The target is a dinitrogenase iron-molybdenum cofactor biosynthesis domain-containing protein from candidate division MSBL1.

Target sequence, possibly a single domain: MRIAVSADGQRLESQISPVFGRCPFFIVVETEDDEIVEREVLENSAMEQPSGAGTAAVQLVGDKDVDVVISGGIGPKAFSALKQWKIKAFKGEPGPVRYNLDKFLEGELEEVESATGSPGMGRADRK

Starting minibinder sequence: NFFKYMNLEEIIRYIYREFYRLYEILRRLRREGASEEEIEYYKEELQRLMFKAHDYIDEDSEEMRELYKGYLIARYQ

A model of the two together, with the target as the first chain:
């Protein structure tokens, strides 16, 4: 599973960003059996765009085969694009990226409900 | 919910007022050499405000862009 977290910095100890489309970094992790096995930092090229930053940020993480996004906030346009890319969105909490990853893996973050009302489908074996 | 009885304009104005209040507190604390713990408290309060602001202010708006730019300055400068 590949998870992107919006971040104010480049480390797992960095704070989760309160915004999605204009955050400076995405920290992308690969997980296997709920363990982080790989990580990559993406600089968000959409950060300074005059408009369309949310949609551009979705394309950026989607091109990295991200399955899940965690962010402090996800605007309506970004959410619609995430839906089109079949990327699930979860509401992060104030705190480090690592903290939010751990909460997600424990099933403790809330999925952001789409405008279409589509709740996130868990894995077939549900924890 | 504190915002239950406010219209959108009133909520946005409240968010701006709180943002500038926290911004100035952080500037003063840093100038005065306050403890890392006290500075961290107000950095966390500012982050919580930004999380709430995203519920009411469009991510693509000029307002949000200006707030987030100020947030990064206030939190990391």
């Amino acid at each position: 599973m590949r998870i992107a977290v919006s971040a104010d910095g480049q480390r797992l100890e960095s704070q989760i960003s309160p915004v999605f489309g204009r955050c400076p970094f995405f920290i992308v992790v690969e997980t296997e059996d709920d363990e982080i096995v790989e990580r990559e930092v993406l600089e968000n090229s959409a950060m300074e765009q005059p408009s369309g930053a949310g949609t551009a940020a979705v394309q950026l993480v989607g091109d990295k085969d991200v399955d899940v996004v965690i962010s402090g906030g996800i605007g309506p346009k970004a959410f619609s694009a995430l839906k089109q890319w079949k990327i699930k969105a979860f509401k992060g909490e104030p705190g480090p990226v690592r903290y939010n990853l751990d909460k997600f893996l424990e099933g403790e973050l809330e999925e952001v409900e789409s405008a279409t009302g589509s709740p996130g489908m868990g894995r077939a074996d549900r924890k | 919910n504190f915002f239950k009885y406010m219209n959108l304009e009133e909520i946005i104005r409240y968010i701006y007022r709180e943002f500038y209040r926290l911004y100035e507190i952080l500037r003063r604390l840093r100038r005065e050499g306050a403890s890392e713990e006290e500075i961290e408290y107000y950095k966390e309060e500012l982050q919580r405000l930004m999380f709430k602001a995203h519920d009411y202010i469009d991510e693509d708006s000029e307002e949000m862009r200006e707030l987030y730019k100020g947030y990064l300055i206030a939190r990391y400068q």

All structures and outcomes described here are computational predictions, assessed at the binding interface rather than measured.

## Variant 1

The binder is altered by Y to F at position 20, H to E at 54, Y to F at 56 and Y to K at 68. Its predicted grip loosens greatly, and no reliable pose emerges. In the parent sequence, binder H54 and Y68 both lie against target V19, and Y68 hydrogen-bonds to target D8 and S17. Charged side chains may suit the nonpolar valine poorly.

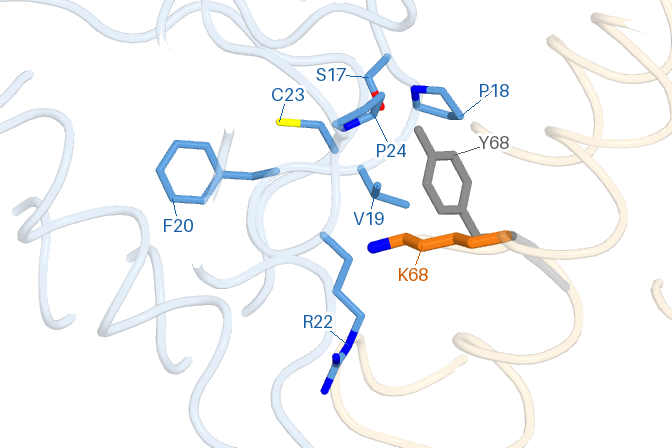
Y to K at position 68, overlaid on the parent pose, with the old side chain gray, the new one orange and target residues including S17, P18 and V19 blue. These views use one predicted model apiece and draw its polar contacts as dashes; a bond that most other predictions lack is treated as absent in the text.

## Variant 2

This variant carries Q to N at position 47, H to R at 54, R to E at 65 and Y to I at 76: a predicted regression from the parent sequence. Originally, binder Q47 hydrogen-bonds to target Q15 and I16, and binder Y76 to target D8. Asparagine has less reach and isoleucine no hydroxyl, but the uncertain pose leaves the cause open.

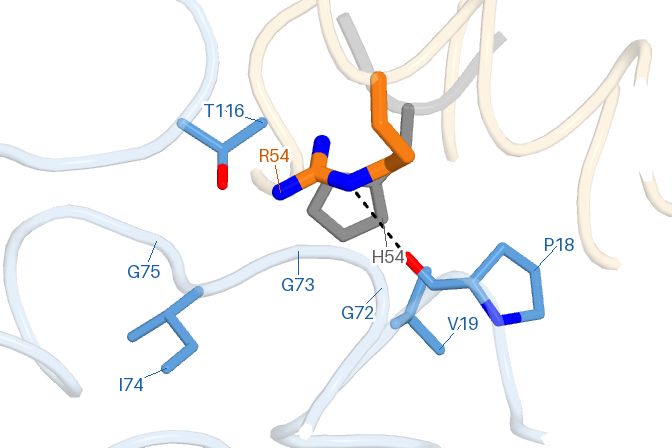
H to R at position 54, near target V19, G73 and I74.

## Variant 3

Replacing E with M at position 59 pushes predicted binding downward. In this binder loop, glutamate hydrogen-bonds to the target backbone at F20, G21 and G75, whereas methionine rests against target V19, G73 and G75. The pose shifts, and binder H54 leaves target V19 for P18 and G72. In this setting, the new contacts apparently fail to repay the lost bonds.

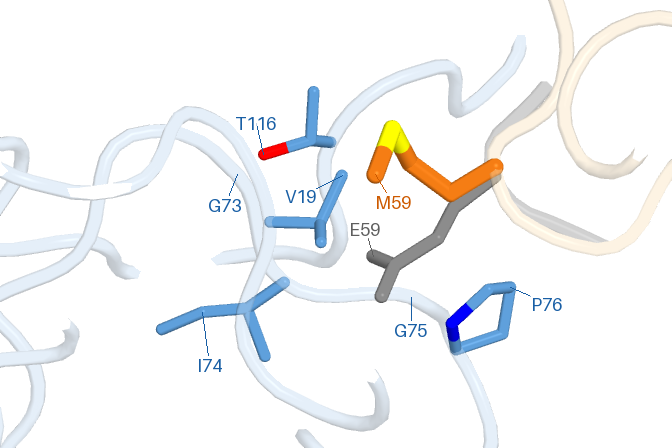
E to M at position 59, near target V19, G73 and G75, with the parent overlaid on the new pose.

## Variant 4

With M to V at position 50 and Y to R at 71, the modelled hold becomes much weaker. Binder M50 and Y71 originally meet target P18 from the second and third helices, and Y71 hydrogen-bonds to target D8. A shorter side chain and a charged one may cover the proline less well, although the variant cannot be placed reliably.

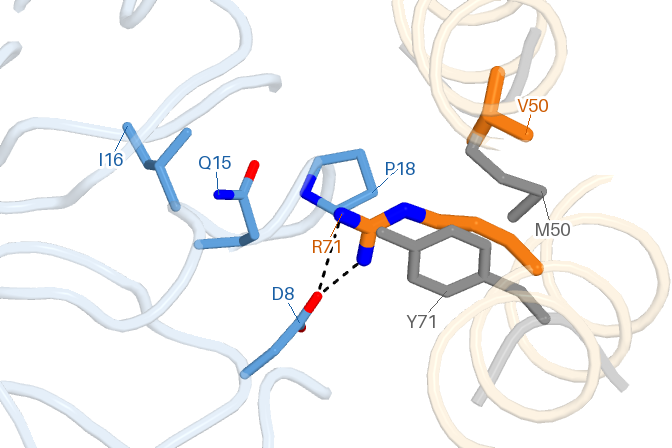
Y to R at position 71 and M to V at 50, near target D8 and P18.

## Variant 5

The replacements are D to E at position 55, E to Y at 59, D to I at 60 and R to K at 75: a large computed regression. In the parent sequence, binder D55 pairs with target K91, and binder D60 with target R22 and K77. Stripping the loop of its acids plausibly sacrifices charge pairing and backbone hydrogen bonds, but no dependable pose confirms this.

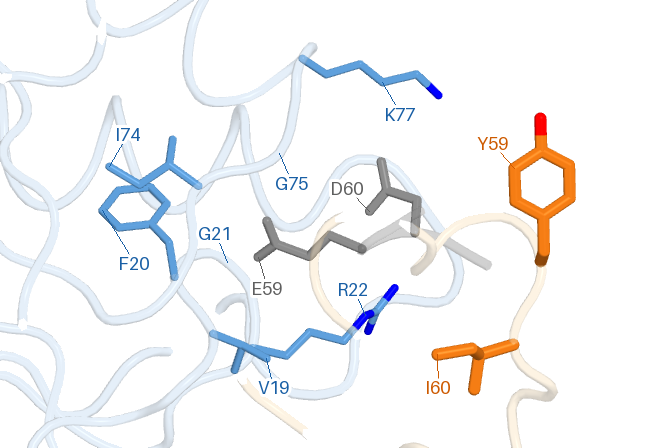
E to Y at position 59 and D to I at 60, overlaid on the parent pose near target F20, R22 and K77.

## Variant 6

Changing R to E at position 75 lowers expected binding. The arginine, near the end of the third helix, hydrogen-bonds to target Q15, while glutamate finds no lasting partner. Neighbouring binder Y76 also loses its hold on target D8, perhaps because the added negative charge is unfavorable near that aspartate.

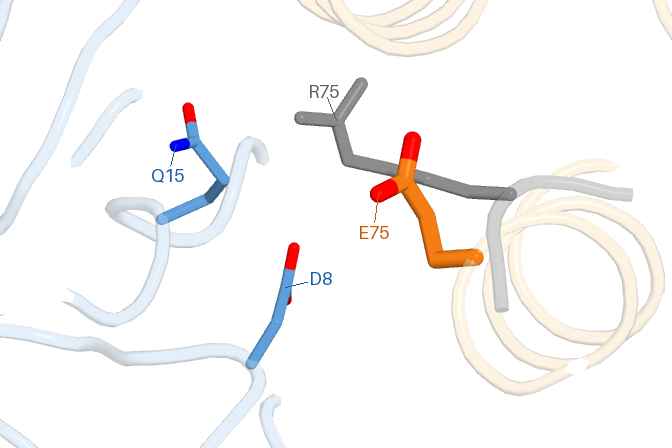
R to E at position 75, with target D8 and Q15.

## Variant 7

The binder receives E to Q at position 59, R to I at 65, Y to N at 68 and Y to K at 71. Its predicted grip is far looser, and its placement is unresolved. Both original tyrosines cover target P18 and hydrogen-bond to target D8. Losing their rings may deprive the third helix of its footing, though no single replacement can be blamed.

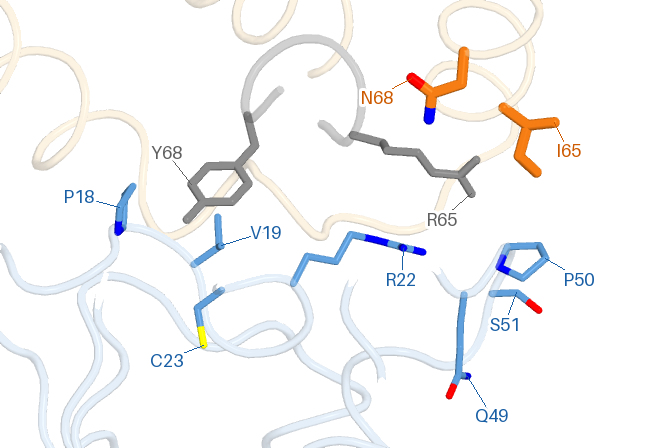
Y to N at position 68 and R to I at 65, overlaid on the parent pose near target P18, R22 and P50.

## Variant 8

Here F to Y at position 51, K to Y at 52, H to F at 54 and R to Y at 75 give a predicted step back. Binder Y51 keeps target P18, G72 and P94 but loses I16, S17 and E93, suggesting that its hydroxyl fits poorly. Binder F54 additionally reaches target G75, binder Y52 has no stable partner, and binder Y75 touches target Q15 without the former hydrogen bond.

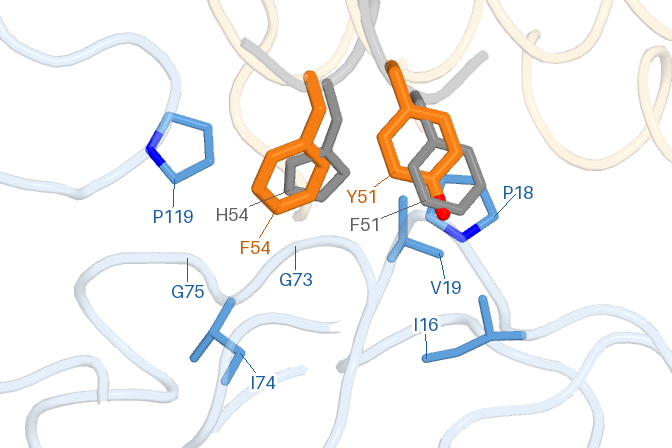
F to Y at position 51 and H to F at 54, near target I16, P18, V19 and G73.

## Variant 9

Together, Q to Y at position 47 and H to T at 54 push predicted binding upward. Binder Y47 gives up the hydrogen bond to target Q15 but keeps the one to the I16 backbone, adds another to the G95 backbone and spreads over Q15, P18 and P94. Binder T54 hydrogen-bonds to target G73 and K91 and, through its backbone, to T116, where histidine offered only packing. A broad ring and a small hydroxyl-bearing residue seem to complement these target loops. Both enter the parent sequence.

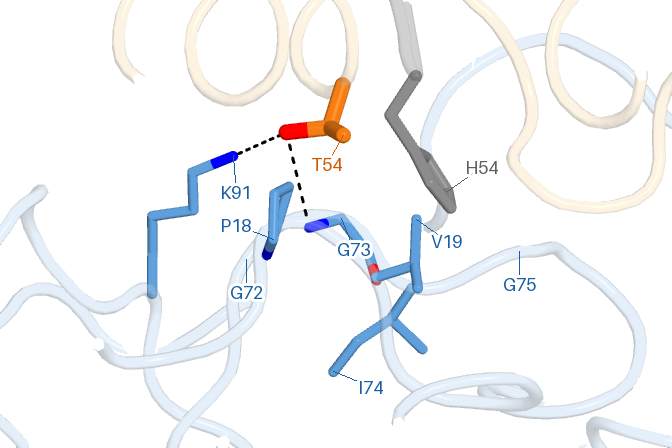
H to T at position 54, near target P18, G73 and K91.

## Variant 10

The new parent sequence is altered by E to M at position 59, and its modelled grip tightens. Glutamate's bonds to the target backbone again disappear, while methionine lies across target V19, G73, I74, G75 and T116. Binder Y71 also gains contact with target P18. Because the same replacement is unfavorable in variant 3, its value appears to depend on binder Y47, T54 or both. M59 is carried forward.

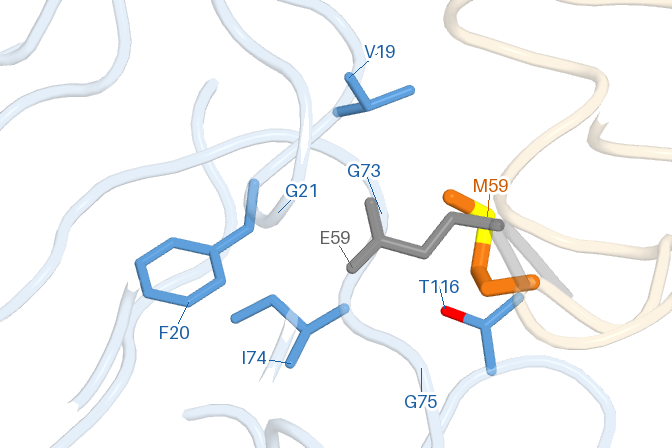
E to M at position 59, near target V19, I74 and T116.

## Variant 11

This variant combines D to Q at position 55 with R to Y at 75: a computed regression. Binder D55 and R75 form salt bridges with target K91 and D8, respectively. Glutamine only grazes target K91 and G122, and tyrosine hydrogen-bonds to target Q15, which seems insufficient compensation here.

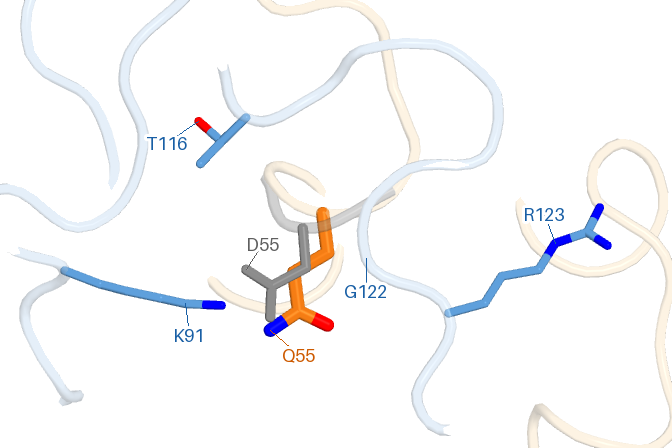
D to Q at position 55, near target K91, T116 and G122.

## Variant 12

Introducing R to F at position 48, F to L at 51, T to A at 54 and L to M at 72 drives expected binding sharply downward. Binder L51 retains only target P18 and G72 from phenylalanine's broad footprint, binder A54 loses threonine's hydrogen bonds, and the pose moves. Shrinking these side chains probably outweighs the contacts of binder F48 with target P94 and binder M72 with target D8.

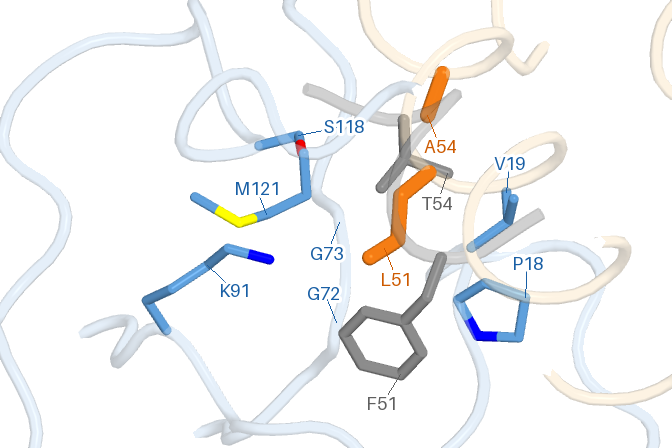
F to L at position 51 and T to A at 54, near target P18, G72, G73 and K91.

## Variant 13

The binder takes D to Q at position 55, M to G at 64, Y to W at 68 and R to Y at 75. Its predicted hold strengthens, and all four join the parent sequence. The comparison with variant 11 points to the replacements at 64 and 68, without separating them. Binder W68 covers target P18 as well as the V19 and R22 that tyrosine touches, so its larger ring may help. Position 64 has no persistent contact before or after, leaving its role unexplained.

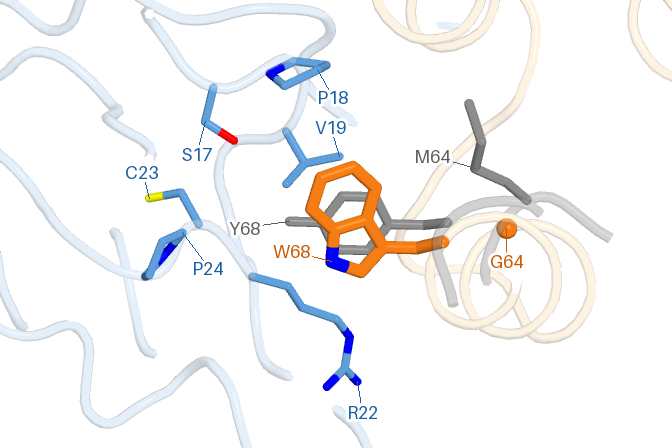
Y to W at position 68 and M to G at 64, near target P18, V19 and R22.

## Variant 14

The changes are K to Y at position 4, M to H at 6, Y to Q at 47 and R to A at 48: a steep predicted decline. Binder Q47 bonds to target D8 and I16 but no longer reaches P18, P94 or G95, and binder A48 also releases target P94. Uncovering these prolines is a likely cost, as binder Y4 and H6 merely brush the target's tail.

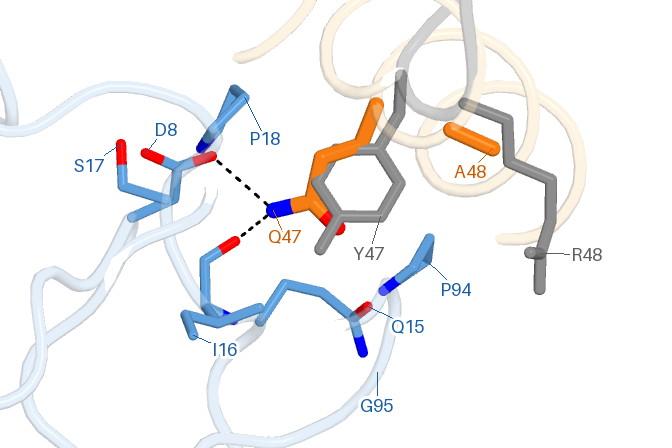
Y to Q at position 47 and R to A at 48, near target P18, P94 and G95.

## Variant 15

Pairing K to L at position 4 with Y to R at 47 sends computed binding far lower. Binder R47 gains a salt bridge with target D8 but abandons P18, P94 and G95, while binder position 4 loses only a faint contact with target D125. Charge pairing thus seems a poor substitute for tyrosine's fit against the prolines.

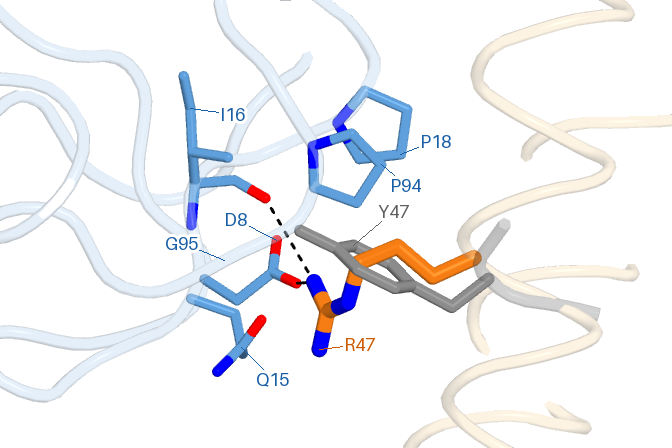
Y to R at position 47, near target D8, Q15 and P94.

## Variant 16

The binder is altered by L to F at position 8 and R to Y at 48, which loosens its predicted grip. Binder F8, in the first helix, keeps target G122 and adds D125, while binder Y48 rests on target P94 as arginine does. The contacts do not explain the decline.

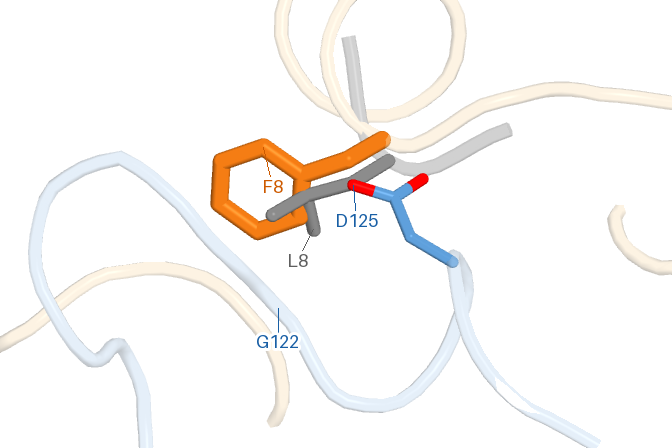
L to F at position 8, with target G122 and D125.

## Variant 17

This variant carries M to R at position 6, I to T at 11, Q to R at 55 and M to R at 59: a large modelled regression, without a trustworthy pose. In the parent sequence, binder M59 leans on target V19, while the other three make little or no contact. Added positive charge may be unwelcome near the target's basic residues, such as R22 and K91.

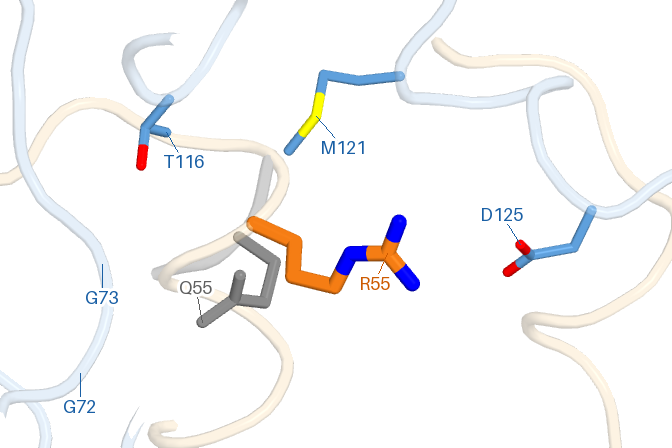
Q to R at position 55, overlaid on the parent pose near target G73, T116 and M121.

## Variant 18

Changing Y to L at position 47 and T to W at 54 greatly reduces predicted binding. Binder L47 still touches target Q15 and P18 but loses P94 and the backbone bonds to I16 and G95. Binder W54 trades bonds to target G73 and T116 for one to G117, and the binder shifts. The missing hydroxyl at 47 and the bulk at 54 may both contribute.

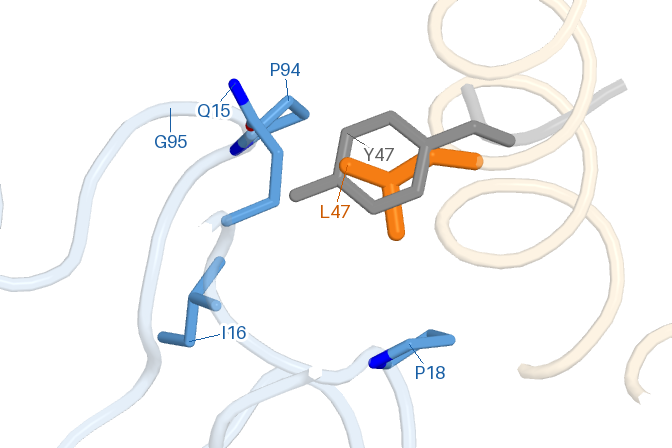
Y to L at position 47, near target Q15, P18, P94 and G95.

## Variant 19

With K to E at position 4, D to Y at 58, R to F at 65 and Y to W at 75, the expected grip weakens greatly. Binder F65 loses the hydrogen bond to target P50, and binder W75 the one to target Q15, although binder Y58 covers target G75 and P76. The pose changes and binder T54 releases target G73, so aromatic surface may have come at the expense of polar anchoring.

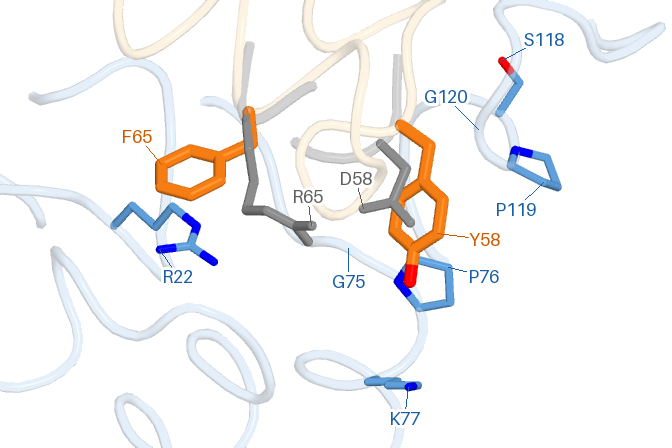
D to Y at position 58 and R to F at 65, near target R22, G75 and P76.

## The resulting design

Variant 13 is the best overall, with far better predicted binding than the start. It carries the new residues Y47, T54, Q55, M59, G64, W68 and Y75, and its modelled interface is confident.

Final sequence: NFFKYMNLEEIIRYIYREFYRLYEILRRLRREGASEEEIEYYKEELYRLMFKATQYIDMDSEEGRELWKGYLIAYYQ

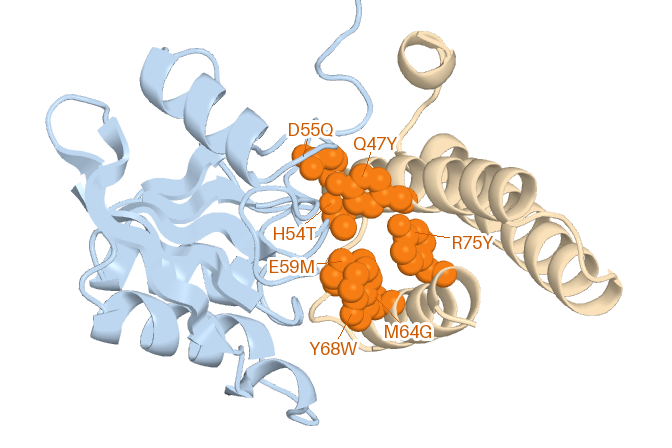
The final complex, with the target pale blue, the binder pale orange and side chains that differ from the start as orange spheres.

The predictions favor a binder that covers target P18, V19 and P94 while hydrogen-bonding to nearby loop backbones. On the binder's second helix, this means tyrosine at 47 for both ring and hydroxyl, methionine at 50, phenylalanine at 51 and a small polar threonine at 54. Methionine suits loop position 59 once Y47 and T54 are present. On the third helix, the favored design has a large aromatic residue at 68 and hydrogen-bond donors at 65 and 75.

The predictions disfavor replacing binder Y47, shrinking F51, placing bulk or charge at 54, removing the ring at 68 and putting an acid at 75. Only positions 59 and 75 are tested alone, so the other preferences are inferred from combined replacements.